Antibody recognition of a DUF1801 domain-containing protein

The target was a DUF1801 domain-containing protein from a Chloroflexota bacterium, possibly one domain of a longer chain.

Target sequence: MAAEEISLAQHLKQIPAKVRPTFQAARATVRAAAPAAREIVCAGGPPRSKTYMWKIVRYAVGGANVAGIGVFPTYATLFFYRGRELDDGSGLLEGGGKEMRFIRLRTPADVERPAVKRLLRKGFQLGRPAKDR

Starting antibody Fv: VH: EVQLQESGPSLVKPSQTLSLTCSVTGDSIEDDRWSWIRKFPGNKLEYMGYILNTGYTRYHPSLKSRISITRDTSKNQYYLQLNSVTTEDTATYYCASEISMVWGAGTTVTVSS VL: DIVLTQSPATLSVTPGDSVSLSCRASQSVYEFLHWYQQKSHESPRLLIKYATESVSGIPSRFSGSGSGTDFTLSINSVETEDFGMYFCQQTYETLYTFGGGTKLEIK

In silico complex, binder last:
Amino acid sequence: MAAEEISLAQHLKQIPAKVRPTFQAARATVRAAAPAAREIVCAGGPPRSKTYMWKIVRYAVGGANVAGIGVFPTYATLFFYRGRELDDGSGLLEGGGKEMRFIRLRTPADVERPAVKRLLRKGFQLGRPAKDR
Amino acid sequence: EVQLQESGPSLVKPSQTLSLTCSVTGDSIEDDRWSWIRKFPGNKLEYMGYILNTGYTRYHPSLKSRISITRDTSKNQYYLQLNSVTTEDTATYYCASEISMVWGAGTTVTVSS
Amino acid sequence: DIVLTQSPATLSVTPGDSVSLSCRASQSVYEFLHWYQQKSHESPRLLIKYATESVSGIPSRFSGSGSGTDFTLSINSVETEDFGMYFCQQTYETLYTFGGGTKLEIK
Repeated sequence: MAAEEISLAQHLKQIPAKVRPTFQAARATVRAAAPAAREIVCAGGPPRSKTYMWKIVRYAVGGANVAGIGVFPTYATLFFYRGRELDDGSGLLEGGGKEMRFIRLRTPADVERPAVKRLLRKGFQLGRPAKDR
Repeated sequence: EVQLQESGPSLVKPSQTLSLTCSVTGDSIEDDRWSWIRKFPGNKLEYMGYILNTGYTRYHPSLKSRISITRDTSKNQYYLQLNSVTTEDTATYYCASEISMVWGAGTTVTVSS
Repeated sequence: DIVLTQSPATLSVTPGDSVSLSCRASQSVYEFLHWYQQKSHESPRLLIKYATESVSGIPSRFSGSGSGTDFTLSINSVETEDFGMYFCQQTYETLYTFGGGTKLEIK
């Protein structure tokens, strides 16, 4: 099926301007940490409720989702599909769901915190096939 | 595959502004930290700062009053401007991509009367 | 700023020798330490990323070890093309910093 696919450029136009630099910084940081991960643009536009995360992109290794970047009206998030299994150590991970955890990112500088870089590396190591760990 | 190439004058007089261009080829410019780094005659390296495609910049505090990094996405280029140079700014200047960890070949700039 | 101290400043060896280059960080950078080679008039070439990870296209005689504050680049059986400058870079804190370098030269 050659269905229309939402491009990252289309999503970027709808991300609030004040959040967009933080989203772009997060994307650069994830791609630097995991250059081999497949970047997949999420379907769907902004949710009607401001309390729901708008998921923008996700990152997969070996067919398994590892992480993604989402936005709220005033901040971005970096989320981890198996976040409950991550050794946070830093206290940055939030969320009460069964598996997913996320980090709030309010500025590009928040993305640059060393603890964020460490969690990214751990998340992608967890996502590798067990043989490759 | 990204490739980077620096260009600009090789000689600048003290108190003038040093202006350099980084041309990016081999791939479309994507969100990255597009950096400037310089190497002094003693082989000391200094990370000067970066720009995101959104125009957001971050600079080394020692350079903050004199440095400007800008970009022109339609040309796949980004730029360094360093004001009020002195002989202490004599260095080889590199542009670099954080994601690819690739550097340009460098351009040597001498600040001299 | 995180200070990276490399030693020795110069290492004079004969081709075929095995050598170790040291990089010490002023605070833990965990695994966020990378090694580069730079020959005269060339761009820096990435040798080892994240302290220990190999880089595609780099000869296997190059290896990295360490974590935290103490890091080592090892060159097993130095070849003539290996002479040049070697430096470490930390990317734990943005506004990255670099070591002062080790010059590997022929004895």

The site was mostly helical and comprised two stretches of the target. One ran from Pro21 to Pro35 and included Gln24, Arg27, Arg31 and several alanines. The other ran from Pro108 to Gln125 and included Glu112, Lys117, Arg118 and Arg121.

Numbering is sequential along each chain rather than by an antibody convention. Antibody residues are marked heavy or light, and all others belong to the target. Binding was never measured; every structure and outcome here was computed.

Round 1. Heavy D31N, T54V and I99V, in CDR-H1, H2 and H3 respectively, together gave stronger predicted binding than the starting design. Heavy Asn31 gave up the aspartate's contacts with Gln24 and its salt bridge to Arg27, forming instead a hydrogen bond to Arg27 and a backbone hydrogen bond with Arg31. Heavy Val54 kept the threonine's packing against Pro21 and Gln24 and added a backbone hydrogen bond with Gln24, which heavy Leu52 now also touched. Heavy Val99 lay against Ala28 as well as Arg31 and Ala32. No single swap could be credited, and all three were carried forward.

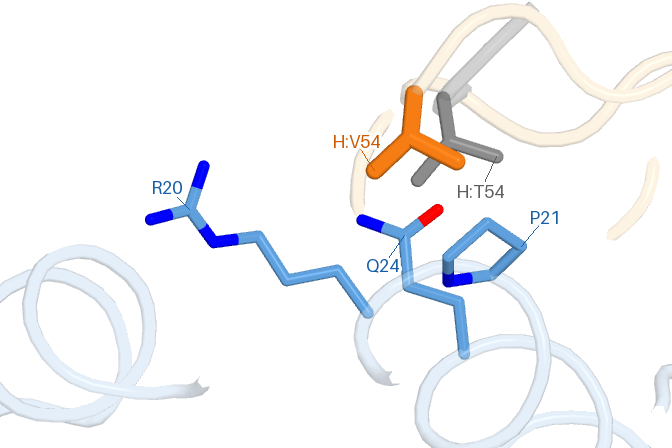
Heavy T54V beside Arg20, Pro21 and Gln24, with the old side chain gray, the new one orange and target residues blue. Each close-up shows one of several predicted models, with close polar atoms joined by dashes; some don't hold up in repeat predictions, and the text doesn't count them.

Round 2. Heavy V99I, restoring the original CDR-H3 residue, left predicted binding essentially unchanged. Isoleucine covered Ala28, Arg31 and Ala32 just as valine had, so this patch apparently accepted either branched hydrophobic side chain. Valine stayed.

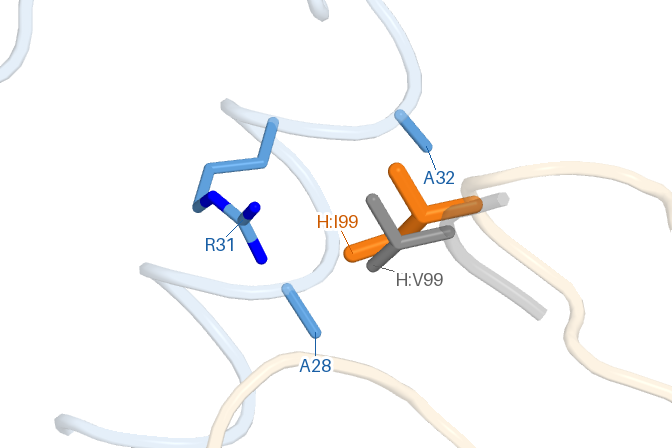
Heavy V99I with Ala28, Arg31 and Ala32.

Round 3. Heavy Y50R in CDR-H2 was predicted to weaken binding greatly and was discarded. The tyrosine had both packed against Glu112 and hydrogen-bonded to it, whereas arginine offered only a salt bridge. Heavy Asp27 gained a salt bridge to Arg31, but heavy Asn31 lost its bond to Arg27, and heavy Leu52 and Val54 loosened their hold on Gln24. Complementary charge seemed a poor substitute for a ring that may also have supported the neighboring loops.

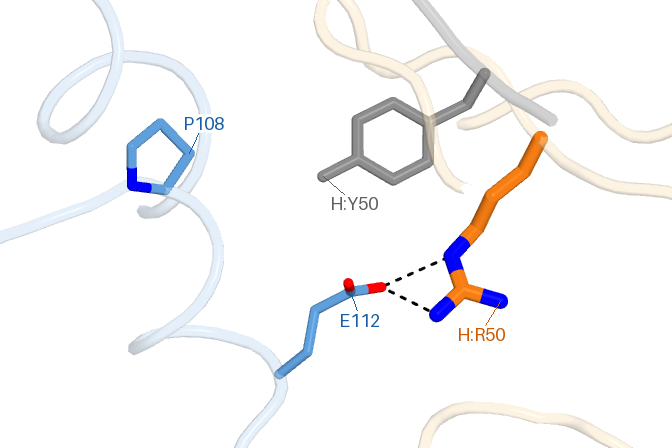
Heavy Y50R near Pro108 and Glu112.

Round 4. Heavy R58V in CDR-H2, with light T91S and Y92D in CDR-L3, was far inferior by the score to the best design so far. Heavy Val58 made no lasting contact where arginine had formed a salt bridge with Glu112. Both light positions kept their backbone hydrogen bonds with Lys117, but light Asp92 traded aromatic packing on Pro114 and Arg118 for a salt bridge to Arg118. Heavy Tyr50 also stopped packing on Glu112, and light Thr94 lost its bond to Lys117. The blame could not be apportioned, and none of the swaps was kept.

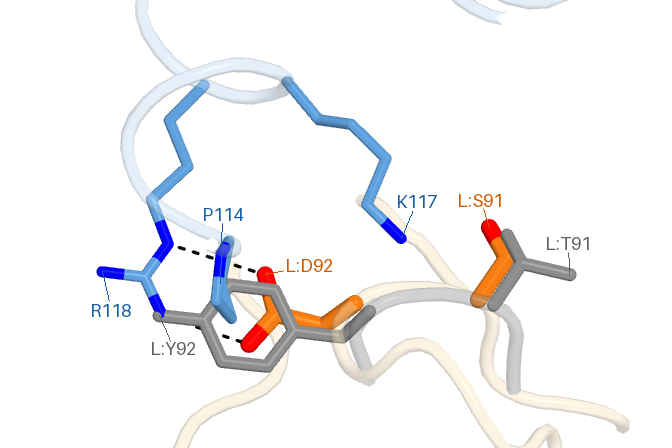
Light Y92D and T91S with Pro114, Lys117 and Arg118.

Round 5. With heavy N53Y and V54R in CDR-H2, predicted binding was much weaker. Heavy Tyr53 rested on Gln24 but lacked the backbone hydrogen bond that asparagine had made there. Heavy Arg54 only grazed Gln24, abandoning the valine's backbone bond and its packing on Pro21. Heavy Leu52 lost Gln24, and heavy Val99 lost Ala28. The pair was perhaps too bulky for a loop so close to the helix, and it was dropped.

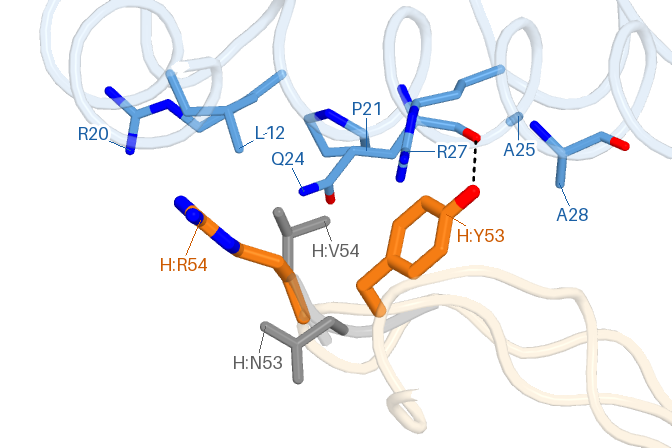
Heavy V54R and N53Y near Arg20, Pro21, Gln24, Ala25 and Arg27.

Round 6. Heavy L52F, also in CDR-H2, was predicted to destabilize the complex severely. Leucine had touched Gln24 and Ala25, but phenylalanine reached only Ala25. Heavy Asn31 lost its bond to Arg27, heavy Val54 its backbone bond with Gln24, and heavy Val99 its packing on Ala28. The ring seemed to disturb its neighbors without gaining an interaction in return, so leucine remained.

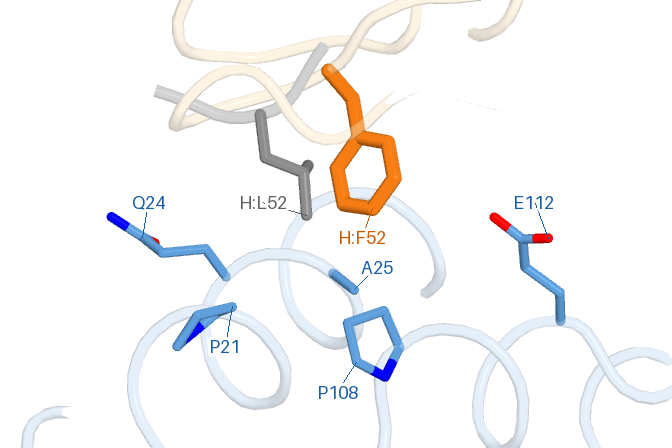
Heavy L52F among Pro21, Gln24, Ala25, Pro108 and Glu112.

Round 7. Light F32Y in CDR-L1 gave weaker predicted binding and was not adopted. Tyrosine preserved the ring's packing against Lys117, Arg118 and Arg121 and added hydrogen bonds to the backbone of Lys117 and Arg118. These contacts did not explain the decline, although burying a hydroxyl can cost more in lost hydration than its new bonds repay.

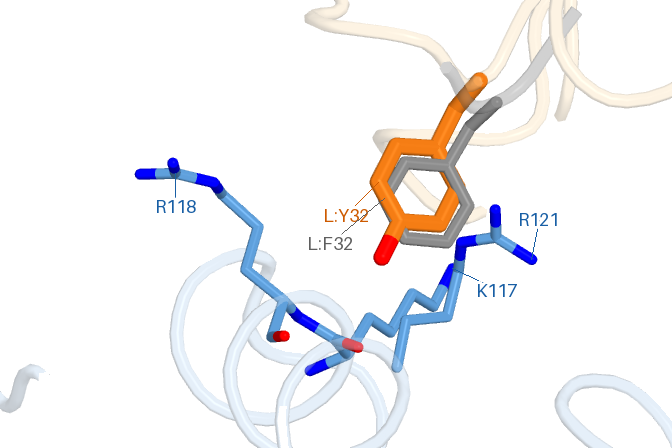
Light F32Y against Lys117, Arg118 and Arg121.

Round 8. Combining heavy R33H in CDR-H1, light Y50F in CDR-L2 and light T91F in CDR-L3 was predicted to weaken binding sharply. Heavy His33 packed on Ala28, where arginine had brushed Ala28, Thr29 and Glu112. Light Phe50 stayed against Arg121 and gained Ala33, but without a hydroxyl it lost the hydrogen bond to the Ala32 backbone. Light Phe91 retained the threonine's backbone bond with Lys117. Heavy Leu52 and Val54 lost contacts with Gln24, and light Thr94 its bond to Lys117. The cause was not isolated, and the set was rejected.

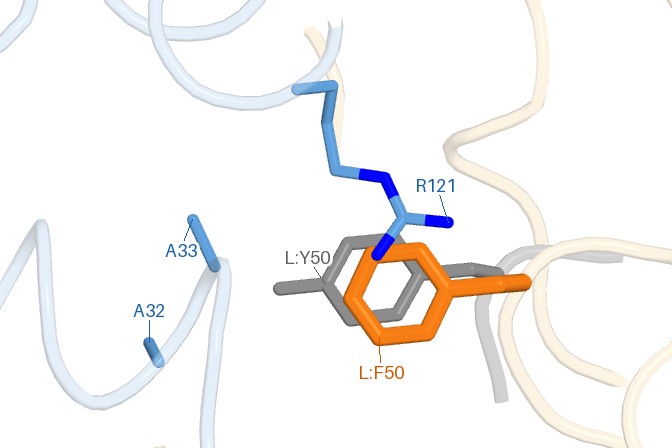
Light Y50F with Ala32, Ala33 and Arg121.

Round 9. Light T94W in CDR-L3 made no appreciable difference to predicted binding. Tryptophan packed on Glu112 as threonine had, but made no hydrogen bond to Lys117. Either that bond mattered little or the larger surface compensated for it. Threonine was retained.

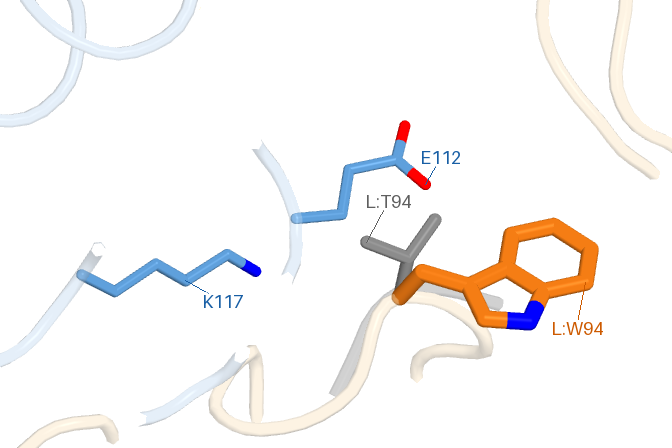
Light T94W beside Glu112 and Lys117.

Round 10. Light Y50E in CDR-L2, paired with light T94W, was inferior by the score and was set aside. Light Glu50 formed a salt bridge with Arg121 in place of the tyrosine's packing there and its bond to the Ala32 backbone. Light Trp94 behaved as before, and light Tyr92 lost its backbone bond with Lys117. Since the tryptophan alone had been neutral, the glutamate was the likelier cause. Arg121 already had acidic partners in light Glu31 and Glu53, and probably profited more from a ring.

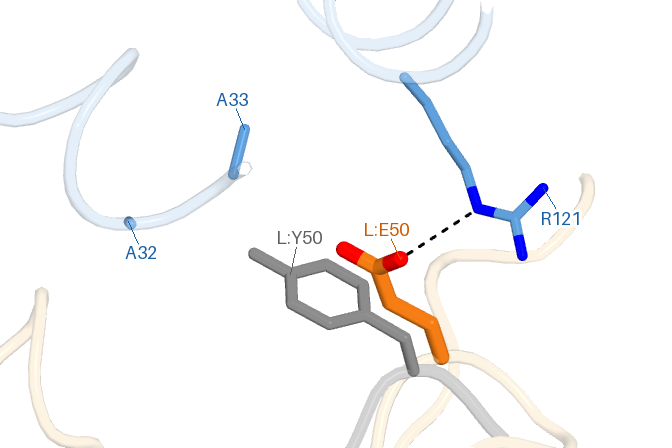
Light Y50E with Ala32, Ala33 and Arg121.

Round 11. After light E31L in CDR-L1, predicted binding was far weaker. The salt bridge to Arg121 disappeared, and leucine found no stable contact in its place. Across the interface, heavy Asn53 gained packing on Gln24 while heavy Val54 lost its backbone bond there. The position appeared to need its negative charge, and glutamate stayed.

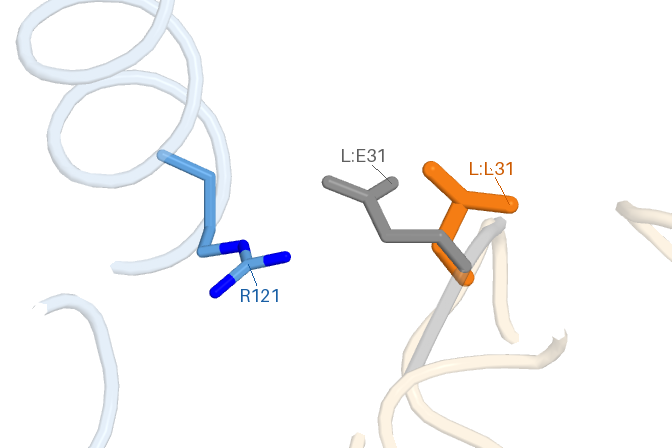
Light E31L near Arg121.

Round 12. Heavy L52Y and V54S in CDR-H2 were predicted to stabilize the complex, and the pair became part of the best design so far. Heavy Tyr52 gave up Gln24, packed on Ala25 and Ala28, and hydrogen-bonded to Glu112, thereby linking both stretches of the site. Heavy Ser54 kept the Pro21 contact and the backbone bond with Gln24, though not the packing on Gln24. Light Thr94 moved its hydrogen bond from Lys117 to the Glu112 backbone. The contrast with phenylalanine in round 6 pointed to the hydroxyl, but the small serine may also have made room for the ring.

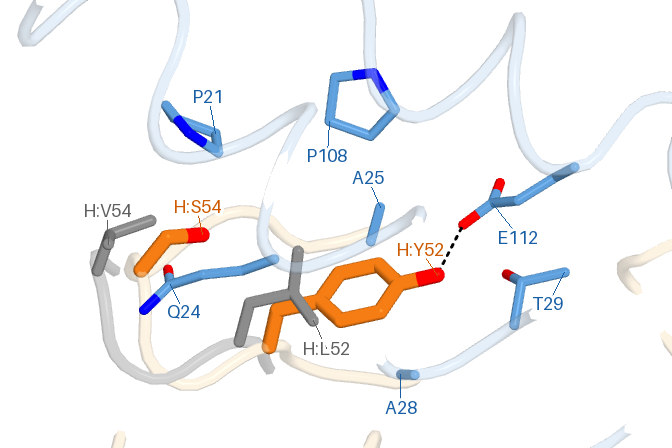
Heavy L52Y and V54S with Pro21, Gln24, Ala25, Ala28 and Glu112.

Round 13. Heavy N31D, restoring the original CDR-H1 aspartate, was predicted to strengthen binding and was kept. The asparagine's hydrogen bond to Arg27 became a salt bridge, and the backbone bond with Arg31 survived. The aspartate also packed on Gln24 and Arg27 and hydrogen-bonded to Gln24. Heavy Glu30 now paired with Arg27 and lay against Arg31, and heavy Tyr52 packed on Glu112, although heavy Ser54 lost its backbone bond with Gln24. Negative charge seemed to suit this basic patch, which suggested that the gain in round 1 had come from the other swaps.

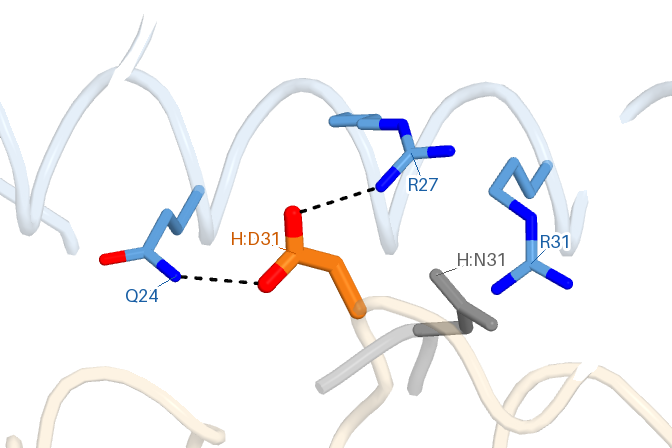
Heavy N31D with Gln24, Arg27 and Arg31.

Round 14. Heavy E98Q in CDR-H3 was predicted to destabilize the complex markedly, so glutamate remained. Both residues made only glancing contact with Ala32, leaving the result unexplained by direct interactions. The charge may have helped to shape the loop or to attract the basic site from a distance.

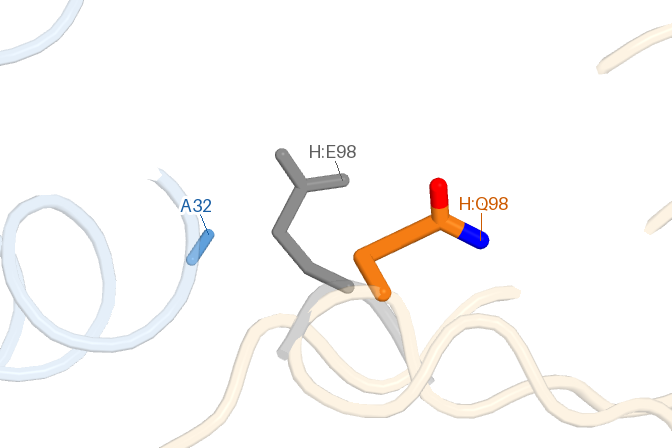
Heavy E98Q near Ala32.

The best design overall came from round 13. It differed from the start by heavy L52Y, T54S and I99V, and had much stronger predicted binding and a confidently modelled interface.

Final design: VH: EVQLQESGPSLVKPSQTLSLTCSVTGDSIEDDRWSWIRKFPGNKLEYMGYIYNSGYTRYHPSLKSRISITRDTSKNQYYLQLNSVTTEDTATYYCASEVSMVWGAGTTVTVSS VL: DIVLTQSPATLSVTPGDSVSLSCRASQSVYEFLHWYQQKSHESPRLLIKYATESVSGIPSRFSGSGSGTDFTLSINSVETEDFGMYFCQQTYETLYTFGGGTKLEIK

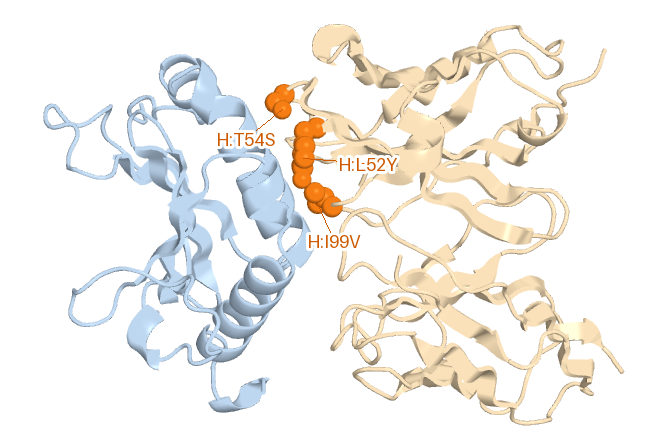
The final complex, with the target pale blue, the antibody pale orange and the side chains that differ from the start shown as orange spheres.

Overall, the predictions favored acids facing the target's arginines: heavy Glu30 and Asp31 at Arg27, and light Glu31 and Glu53 at Arg121. They also favored keeping heavy Glu98, despite its scant contact. Glu112 was best served by heavy Tyr50 and Tyr52, which supplied both packing and hydrogen bonds, together with salt bridges from heavy Arg33 and Arg58. Light Phe32, Tyr50 and Tyr92 provided aromatic cover along the stretch from Pro114 to Arg121. A small residue suited heavy position 54, valine or isoleucine suited heavy 99, and light 94 accepted threonine or tryptophan.

The predictions disfavored trading interface tyrosines for charged residues, even when a salt bridge resulted, and removing the acid at light 31 or heavy 98. They also disfavored a bulky pair at heavy 53 and 54, phenylalanine alone at heavy 52, and an added hydroxyl at light 32.